# Side-chain swaps in a nanobody designed against Funneliformis 4977_t:CDS:1

The target was the Funneliformis protein 4977_t:CDS:1, of which the sequence used here may represent a single domain. Its site combined a largely hydrophobic patch of strands with neighbouring loops.

Target sequence: MEPSNTNRKFQLEIVQQPIHARMSGFGEDKGRRPISPLPFVRLRILDGSKPINIDTIDAGLFILQASLHDSQTGLDVTSVNLIGEKFANGQKLEDTSGNLDIWFVYKDLSVRSEGQFFFEFNMICIGW

Starting nanobody (VHH) sequence: EVQLVESGGGLVQAGGSLRLSCVASGISLKNKILAWYRQPPGNERDWVATIFEDLIEYADSVKGRFTVSRDNAKNTLYLQMNSLEPEDTATYYCWDIVTDIWGQGTLVTVSS

Predicted starting complex, target first:
């Protein structure tokens, strides 16, 4: 439940999910395979069915934790296989109508070994 | 009206170079997550490159040959394509991920 005094809902949408957990070709970094493309996640905070105005909200207090799961087993393999900055702070970005949404961008994520994976995301709301 | 318009496509021989432009109107490209995608004839759109702030990322197939850049003063996203191969033949699109707006595309044909 959100820490605010309202009955609001948090909606996360993965806008660009990585196609491959392994990059093909030569020049692999030592024990690392960059994830491409990196995931982008959008947060919308709704009051009923309508987005709230976030102009006064500090987006940096929203932190999105990425975890990595094996597609075959469903097991969380984050600690053994996901390398890099697994936490992203929220940033406000403006759409065509001038409306702000909160976005999470990961800048340094790799996998240690080849495989088929999917991401899960957990949001942490600091002082909200 | 918000628009992204690609230009700079054309016919080029293998080993050649092209520079694509994506000019935005009605919206600033500053602080946007911007990408280039391409659609080879008869195929799905494939990711080419992404730029956001100091983050720049390329698909393996173009890394070292293509360079993405942004000129905020001109509100323009660029794709410099060097050492072109026939496999680079596609319609190239720019995409503003935040606003979910695509350009109309510019055709690049690389002859052998």
């Amino acid at each position: 439940m959100e820490p605010s005094n309202t009955n609001r809902k948090f909606q996360l949408e993965i806008v660009q999910q990585p196609i491959h957990a392994r990059m093909s070709g030569f020049g692999e970094d030592k024990g690392r395979r960059p994830i491409s493309p990196l995931p982008f996640v959008r947060l919308r905070i709704l009051d009923g069915s309508k987005p709230i105005n976030i102009d006064t909200i500090d987006a940096g207090l929203f932190i999105l934790q990425a975890s990595l799961h094996d597609s075959q087993t469903g097991l969380d393999v984050t600690s053994v296989n996901l390398i890099g900055e697994k936490f992203a702070n929220g940033q406000k970005l403006e759409d065509t109508s001038g409306n702000l949404d909160i976005w999470f961008v990961y800048k340094d994520l790799s996998v240690r070994s080849e495989g088929q994976f999917f991401f899960e995301f957990n949001m942490i709301c600091i002082g909200w | 009206e918000v628009q992204l318009v690609e230009s700079g496509g054309g016919l080029v021989q293998a080993g050649g170079s092209l520079r694509l432009s994506c000019v935005a109107s009605g919206i600033s490209l500053k602080n946007k997550i911007l990408a280039w995608y391409r659609q080879p004839p008869g195929n799905e759109r494939d990711w080419v490159a992404t730029i956001f702030e100091d983050l720049i990322e390329y698909a393996d197939s173009v890394k070292g040959r293509f360079t993405v850049s942004r000129d905020n003063a001109k509100n323009t996203l660029y794709l410099q394509m060097n050492s072109l191969e026939p496999e680079d033949t596609a319609t190239y699109y720019c995409w503003d991920i935040v606003t979910d707006i695509w350009g109309q595309g510019t055709l690049v044909t690389v002859s052998s």

Residues were numbered sequentially along each chain, without an antibody numbering scheme. All structures were computed, and the binding changes came from a prediction model's assessment of each interface rather than from measurement.

In the starting complex, the nanobody binder covered target Val15, Phe40, Leu93, Trp103 and Val105 on the strands. Its CDR2 also reached target Pro37, Leu38 and Lys107, while CDR1 and CDR3 met target Thr96. Each candidate was built on, and compared with, the best design so far, termed the template.

## 1. L55I

The CDR2 swap L55I reduced predicted binding. Binder Leu55 had rested against target Leu38 and Lys107, whereas Ile55 could not be placed reliably. Isoleucine is similarly hydrophobic but branches closer to the backbone, so shape may have mattered here. The starting design remained the template.

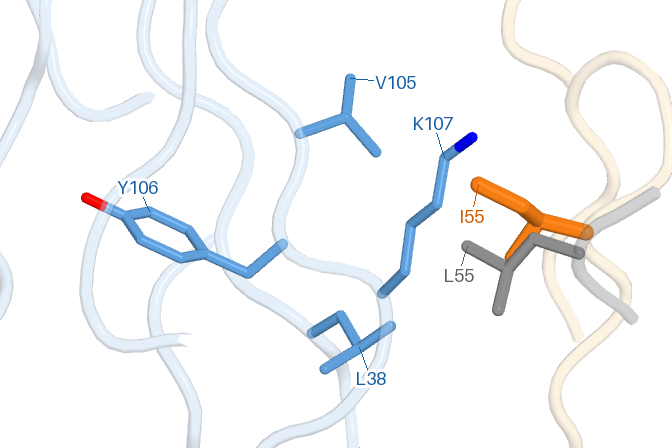
The L55I swap, with the old side chain in gray, the new one in orange, and target Leu38, Val105, Tyr106 and Lys107 in blue. The close-ups each come from a single predicted structure, whose polar contacts are dashed; a bond that most other predictions lack is treated as absent in the text.

## 2. F52Q

With F52Q in CDR2, predicted affinity fell sharply, and the swap was discarded. Binder Phe52 had lain across target Gln91, Leu93 and Val105. The position of the glutamine was uncertain, but a flexible polar amide was probably a poor substitute for an aromatic ring on this mostly nonpolar surface.

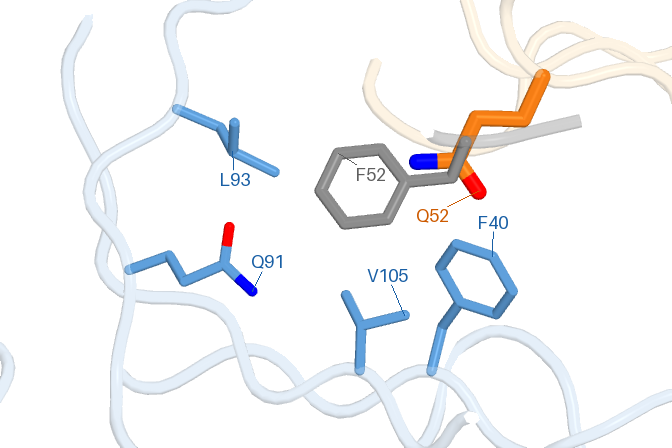
The F52Q swap beside target Phe40, Gln91, Leu93 and Val105.

## 3. I33L/I97V

The I33L/I97V candidate was predicted to bind more weakly and was set aside. Binder Ile33 in CDR1 had contacted target Phe40, Leu93 and Trp103, and Ile97 in CDR3 had contacted target Val15, Phe40 and Trp103. Neither replacement was modelled with confidence. Both preserved hydrophobicity, suggesting that the patch was sensitive to shape or volume, although their effects could not be separated.

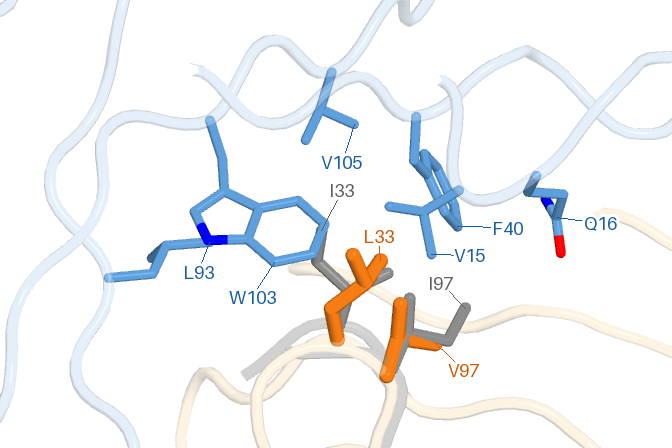
The I33L/I97V swaps among target Val15, Gln16, Phe40, Leu93, Trp103 and Val105.

## 4. E57N

E57N in CDR2 was expected to reduce affinity. Binder Glu57 had lain against target Pro37 and Leu38 and formed a hydrogen bond to the Leu38 backbone. Asparagine is one carbon shorter and may have struggled to reach that loop, though no dependable geometry was obtained for it. The template was retained.

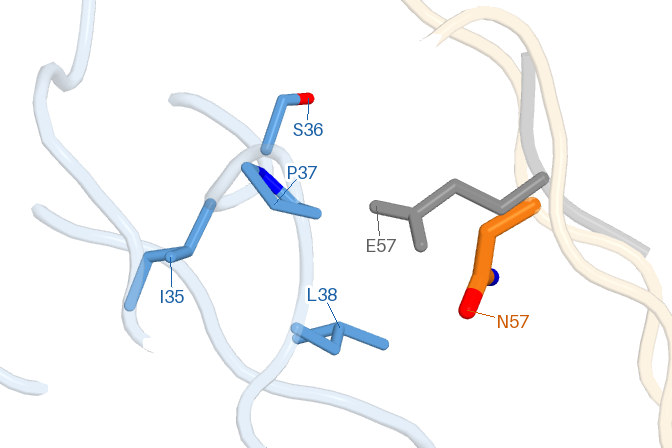
The E57N swap next to target Ile35, Ser36, Pro37 and Leu38.

## 5. L55W/E57Q

Predicted affinity rose with the paired CDR2 swaps L55W/E57Q. Binder Trp55 kept the leucine's contacts with target Leu38 and Lys107, reached target Phe40, and added a hydrogen bond to the Lys107 backbone. Binder Gln57 gave up target Pro37 but retained both the packing and the backbone hydrogen bond at Leu38, and it also bonded to the backbone of target Ile35.

Unlike glutamate, glutamine can donate as well as accept hydrogen bonds, which suits exposed backbone, and tryptophan offers a broad ring with a donor of its own. Together these gains apparently outweighed the loss of a salt bridge between binder Asp54 and target Lys107. Neither swap was tested alone, and both entered the template.

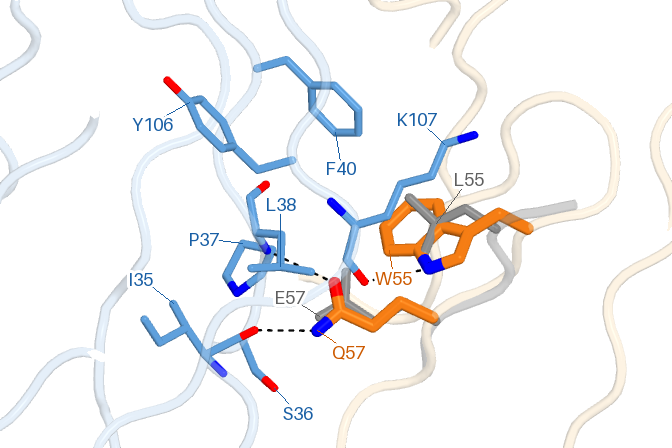
The L55W/E57Q swaps with target Ile35, Pro37, Leu38, Phe40 and Lys107.

## 6. F52V

F52V greatly reduced predicted binding relative to the new template. There, binder Phe52 touched target Lys107 in addition to Gln91, Leu93 and Val105, while the valine had no reliable placement. Taken with F52Q, this suggested that the position needed the breadth of the ring as well as its nonpolar character. Phe52 was kept.

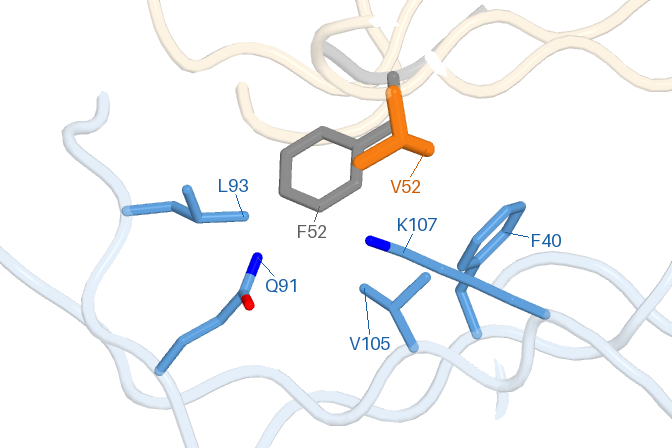
The F52V swap beside target Phe40, Gln91, Leu93, Val105 and Lys107.

## 7. V98N

The candidate carrying V98N in CDR3 was predicted to bind more weakly and was dropped. Binder Asn98 met target Leu93 and Trp103 just as the valine had, so the contacts alone did not explain the result. One possible cost was withdrawing a polar amide from water to lie against hydrophobic side chains.

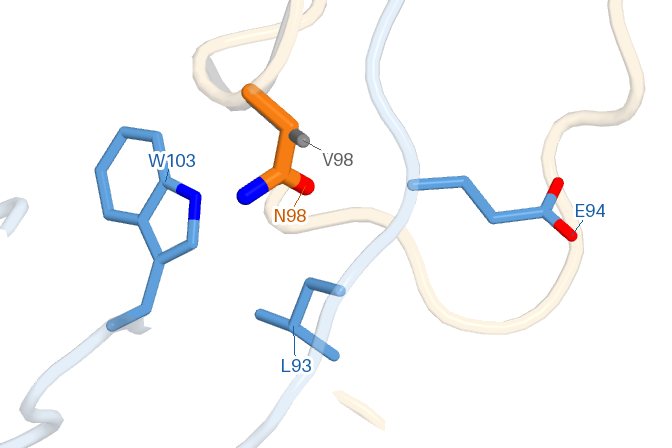
The V98N swap near target Leu93, Glu94 and Trp103.

## 8. Q57H/I101V

Q57H/I101V was expected to reduce affinity substantially. Binder His57 still leaned on target Leu38 but lacked the glutamine's hydrogen bonds to the Ile35 and Leu38 backbone. In CDR3, binder residue 101 only grazed target Thr96 before and after the swap. Binder Ile33 also lost contact with target Trp103. The missing hydrogen bonds offered a plausible explanation, but neither swap was isolated, and neither was kept.

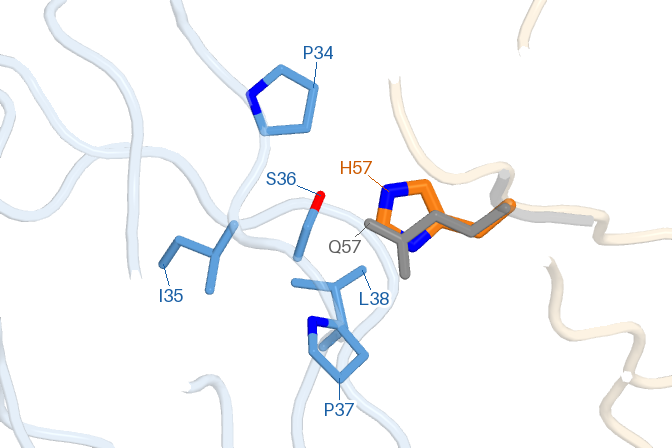
The Q57H swap alongside target Pro34, Ile35, Ser36, Pro37 and Leu38.

## 9. Q57N

Predicted affinity fell steeply with Q57N, so the template kept its glutamine. Binder Gln57 had bonded to the backbone of target Ile35 and Leu38, whereas the arrangement of Asn57 was uncertain. Because both residues carry an amide, the result pointed to side-chain length, consistent with E57N.

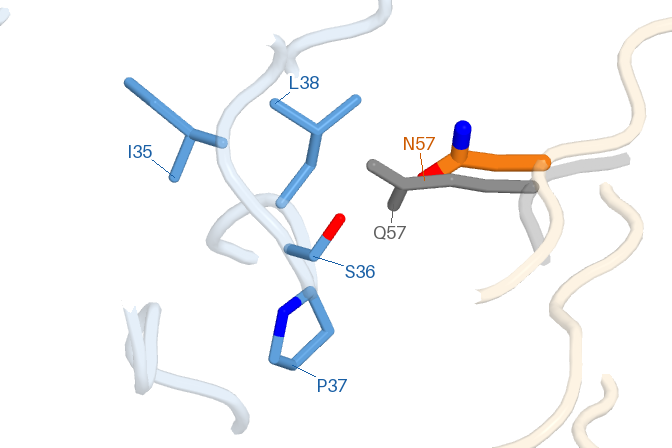
The Q57N swap with target Ile35, Ser36, Pro37 and Leu38.

## 10. I33T/T99P

The I33T/T99P candidate was predicted to bind far more weakly and was not carried forward. Binder Ile33 had sat against target Phe40, Leu93 and Trp103, and binder Thr99 against target Asp95 and Thr96. Neither new residue could be located with confidence. Threonine may have been too small and polar for the hydrophobic patch, proline may have distorted CDR3, or both.

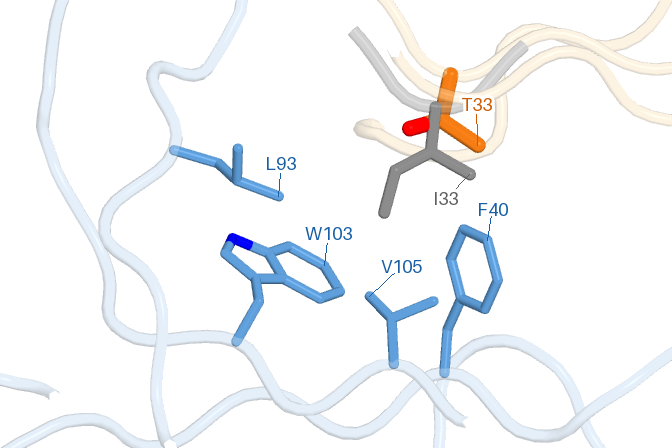
The I33T swap among target Phe40, Leu93, Trp103 and Val105.

## 11. Q57T

Predicted binding was markedly reduced by Q57T, and the template stood. Binder Thr57 made no consistent contact with the target, forfeiting the packing on Leu38 and the backbone hydrogen bonds to Ile35 and Leu38. Its hydroxyl can form such bonds but probably sat too close to the binder's main chain to span the gap.

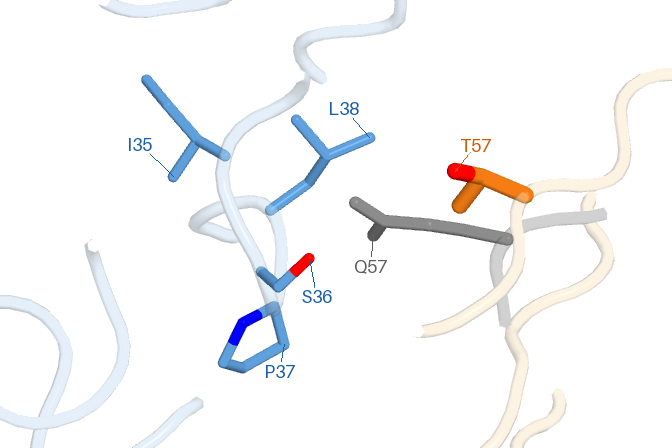
The Q57T swap beside target Ile35, Ser36, Pro37 and Leu38.

## 12. K32Q

The CDR1 swap K32Q was expected to enhance affinity. Binder Lys32 had only brushed target Glu94, forming no salt bridge despite their opposite charges, whereas Gln32 made a hydrogen bond to that residue's backbone. This bond seemed to outweigh the accompanying loss of contact between binder Ile27 and target Thr96. K32Q joined L55W/E57Q in the template.

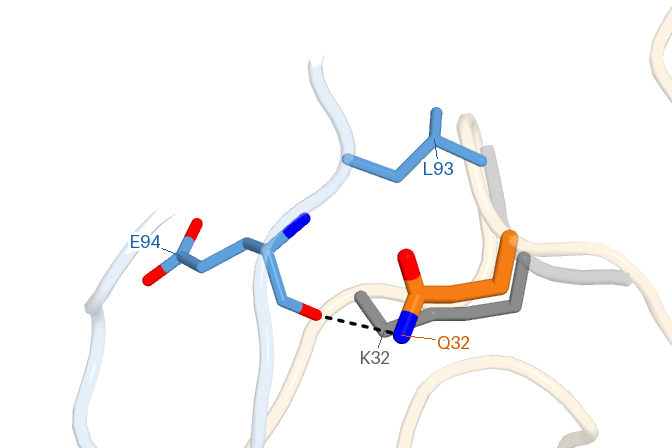
The K32Q swap near target Leu93 and Glu94.

## 13. W55A/I97P

With W55A/I97P, predicted affinity fell by a wide margin, and both swaps were rejected. Binder Ala55 still touched target Lys107 but lost Leu38, Phe40 and the backbone hydrogen bond. Binder Pro97 retained target Phe40 but lost Val15 and Trp103. Elsewhere, binder Ile33 gained contact with target Val105, while a hydrogen bond from binder Thr50 to target Gln16 disappeared. Thinner hydrophobic coverage was a likely cause, with each swap's share unknown.

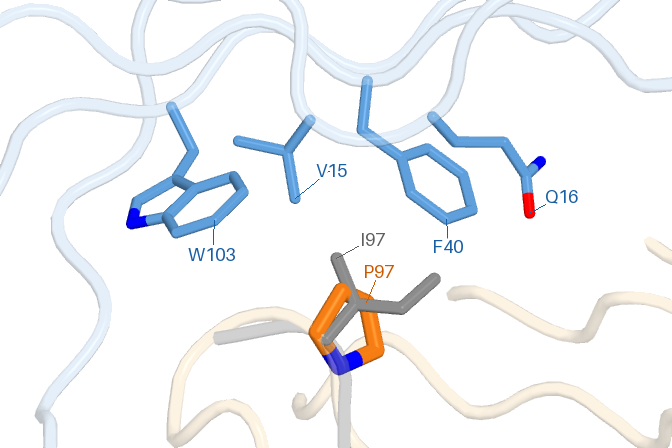
The I97P swap with target Val15, Gln16, Phe40 and Trp103.

## 14. V98S

V98S reduced predicted binding. Where binder Val98 had nestled against target Leu93 and Trp103, serine made only glancing contact with those residues and with target Glu94 and Asp95. Both polar replacements at this position had thus fared worse, suggesting a preference for a nonpolar side chain. Valine stayed in the template.

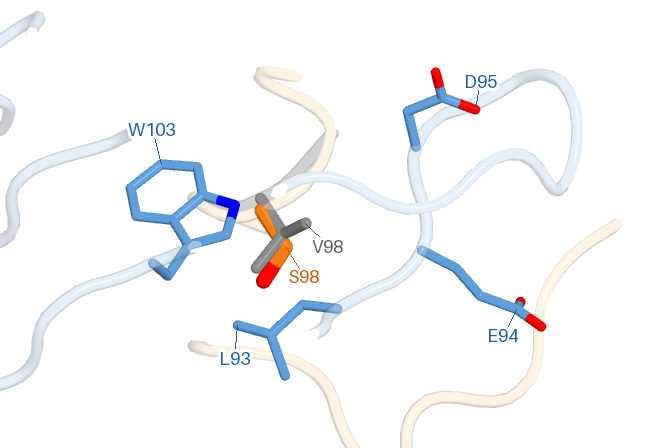
The V98S swap beside target Leu93, Glu94, Asp95 and Trp103.

## 15. I27W

The candidate with I27W in CDR1 was predicted to bind more tightly and became the template. Binder Ile27 had merely skimmed target Glu94 and Asp95, whereas Trp27 settled against target Thr96. Binder Ile101 meanwhile lost its contact with Thr96. The large indole ring may have covered this part of the site better than the isoleucines had.

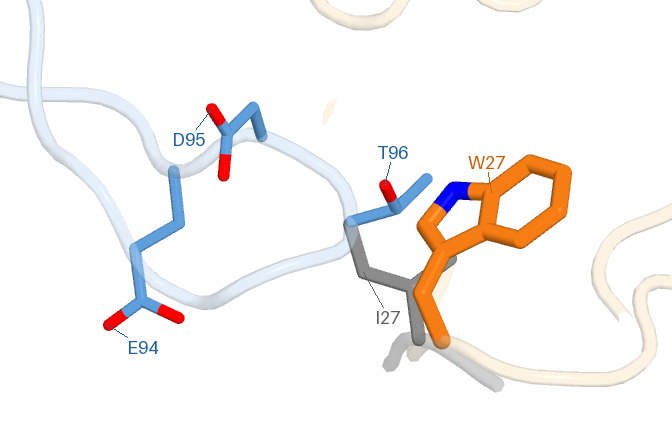
The I27W swap next to target Glu94, Asp95 and Thr96.

## 16. Q32H/Q57S

Q32H/Q57S was expected to reduce affinity greatly and was not adopted. Binder His32 preserved the hydrogen bond to the backbone of target Glu94, but Ser57 had no lasting contact in place of the glutamine's hold on target Ile35 and Leu38. Binder Thr50 lost its bond to target Gln16, and binder Trp55 parted from target Phe40, although binder Ile33 gained target Val105. The pattern resembled Q57T and suggested insufficient reach at position 57, without excluding a cost from His32.

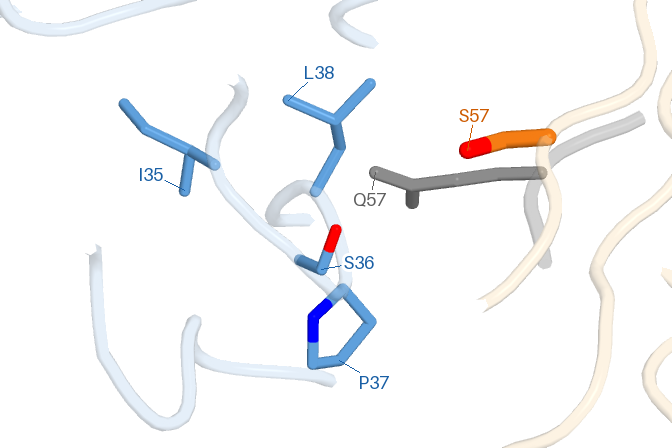
The Q57S swap alongside target Ile35, Ser36, Pro37 and Leu38.

## Final design and the preferences of the target

The best design was candidate 15, which carried I27W/K32Q/L55W/E57Q. It was predicted to bind far more tightly than the starting nanobody, and its interface was modelled with confidence.

Final sequence: EVQLVESGGGLVQAGGSLRLSCVASGWSLKNQILAWYRQPPGNERDWVATIFEDWIQYADSVKGRFTVSRDNAKNTLYLQMNSLEPEDTATYYCWDIVTDIWGQGTLVTVSS

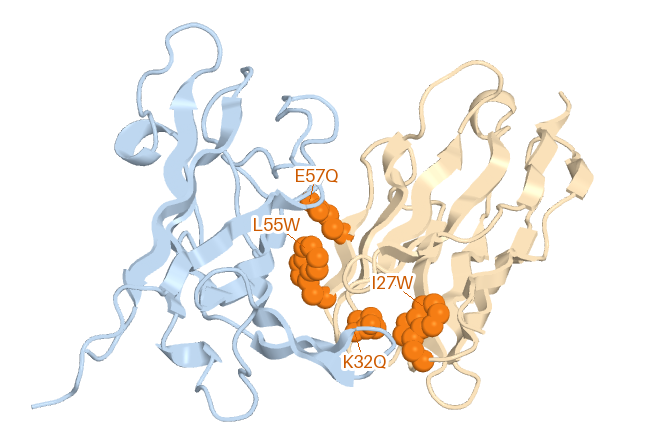
The whole final complex, with the target in pale blue, the binder in pale orange, and the side chains changed by I27W/K32Q/L55W/E57Q as orange spheres.

On the target's strands, the predictions favored well-fitted nonpolar side chains: an aromatic ring at binder position 52, valine at 98, and isoleucines at 33 and 97, although the isoleucines were changed only in paired swaps. Binder Val2, Tyr37, Trp47, Thr50 and Trp95 added contacts, and Glu53 formed a salt bridge with target Lys107, but none of these was varied.

Around that patch, the predictions favored large rings and neutral side chains able to reach the target's backbone. In CDR2, this meant Trp55 against target Leu38, Phe40 and Lys107, together with Gln57 bonded to target Ile35 and Leu38. In CDR1, it meant Gln32 bonded to target Glu94 and Trp27 against target Thr96.

The predictions disfavored smaller residues at binder position 52, isoleucine at 55, short side chains at 57 and polar ones at 98. Paired swaps that introduced histidine at 57 or proline into CDR3 also fared poorly, though those residues were never assessed alone.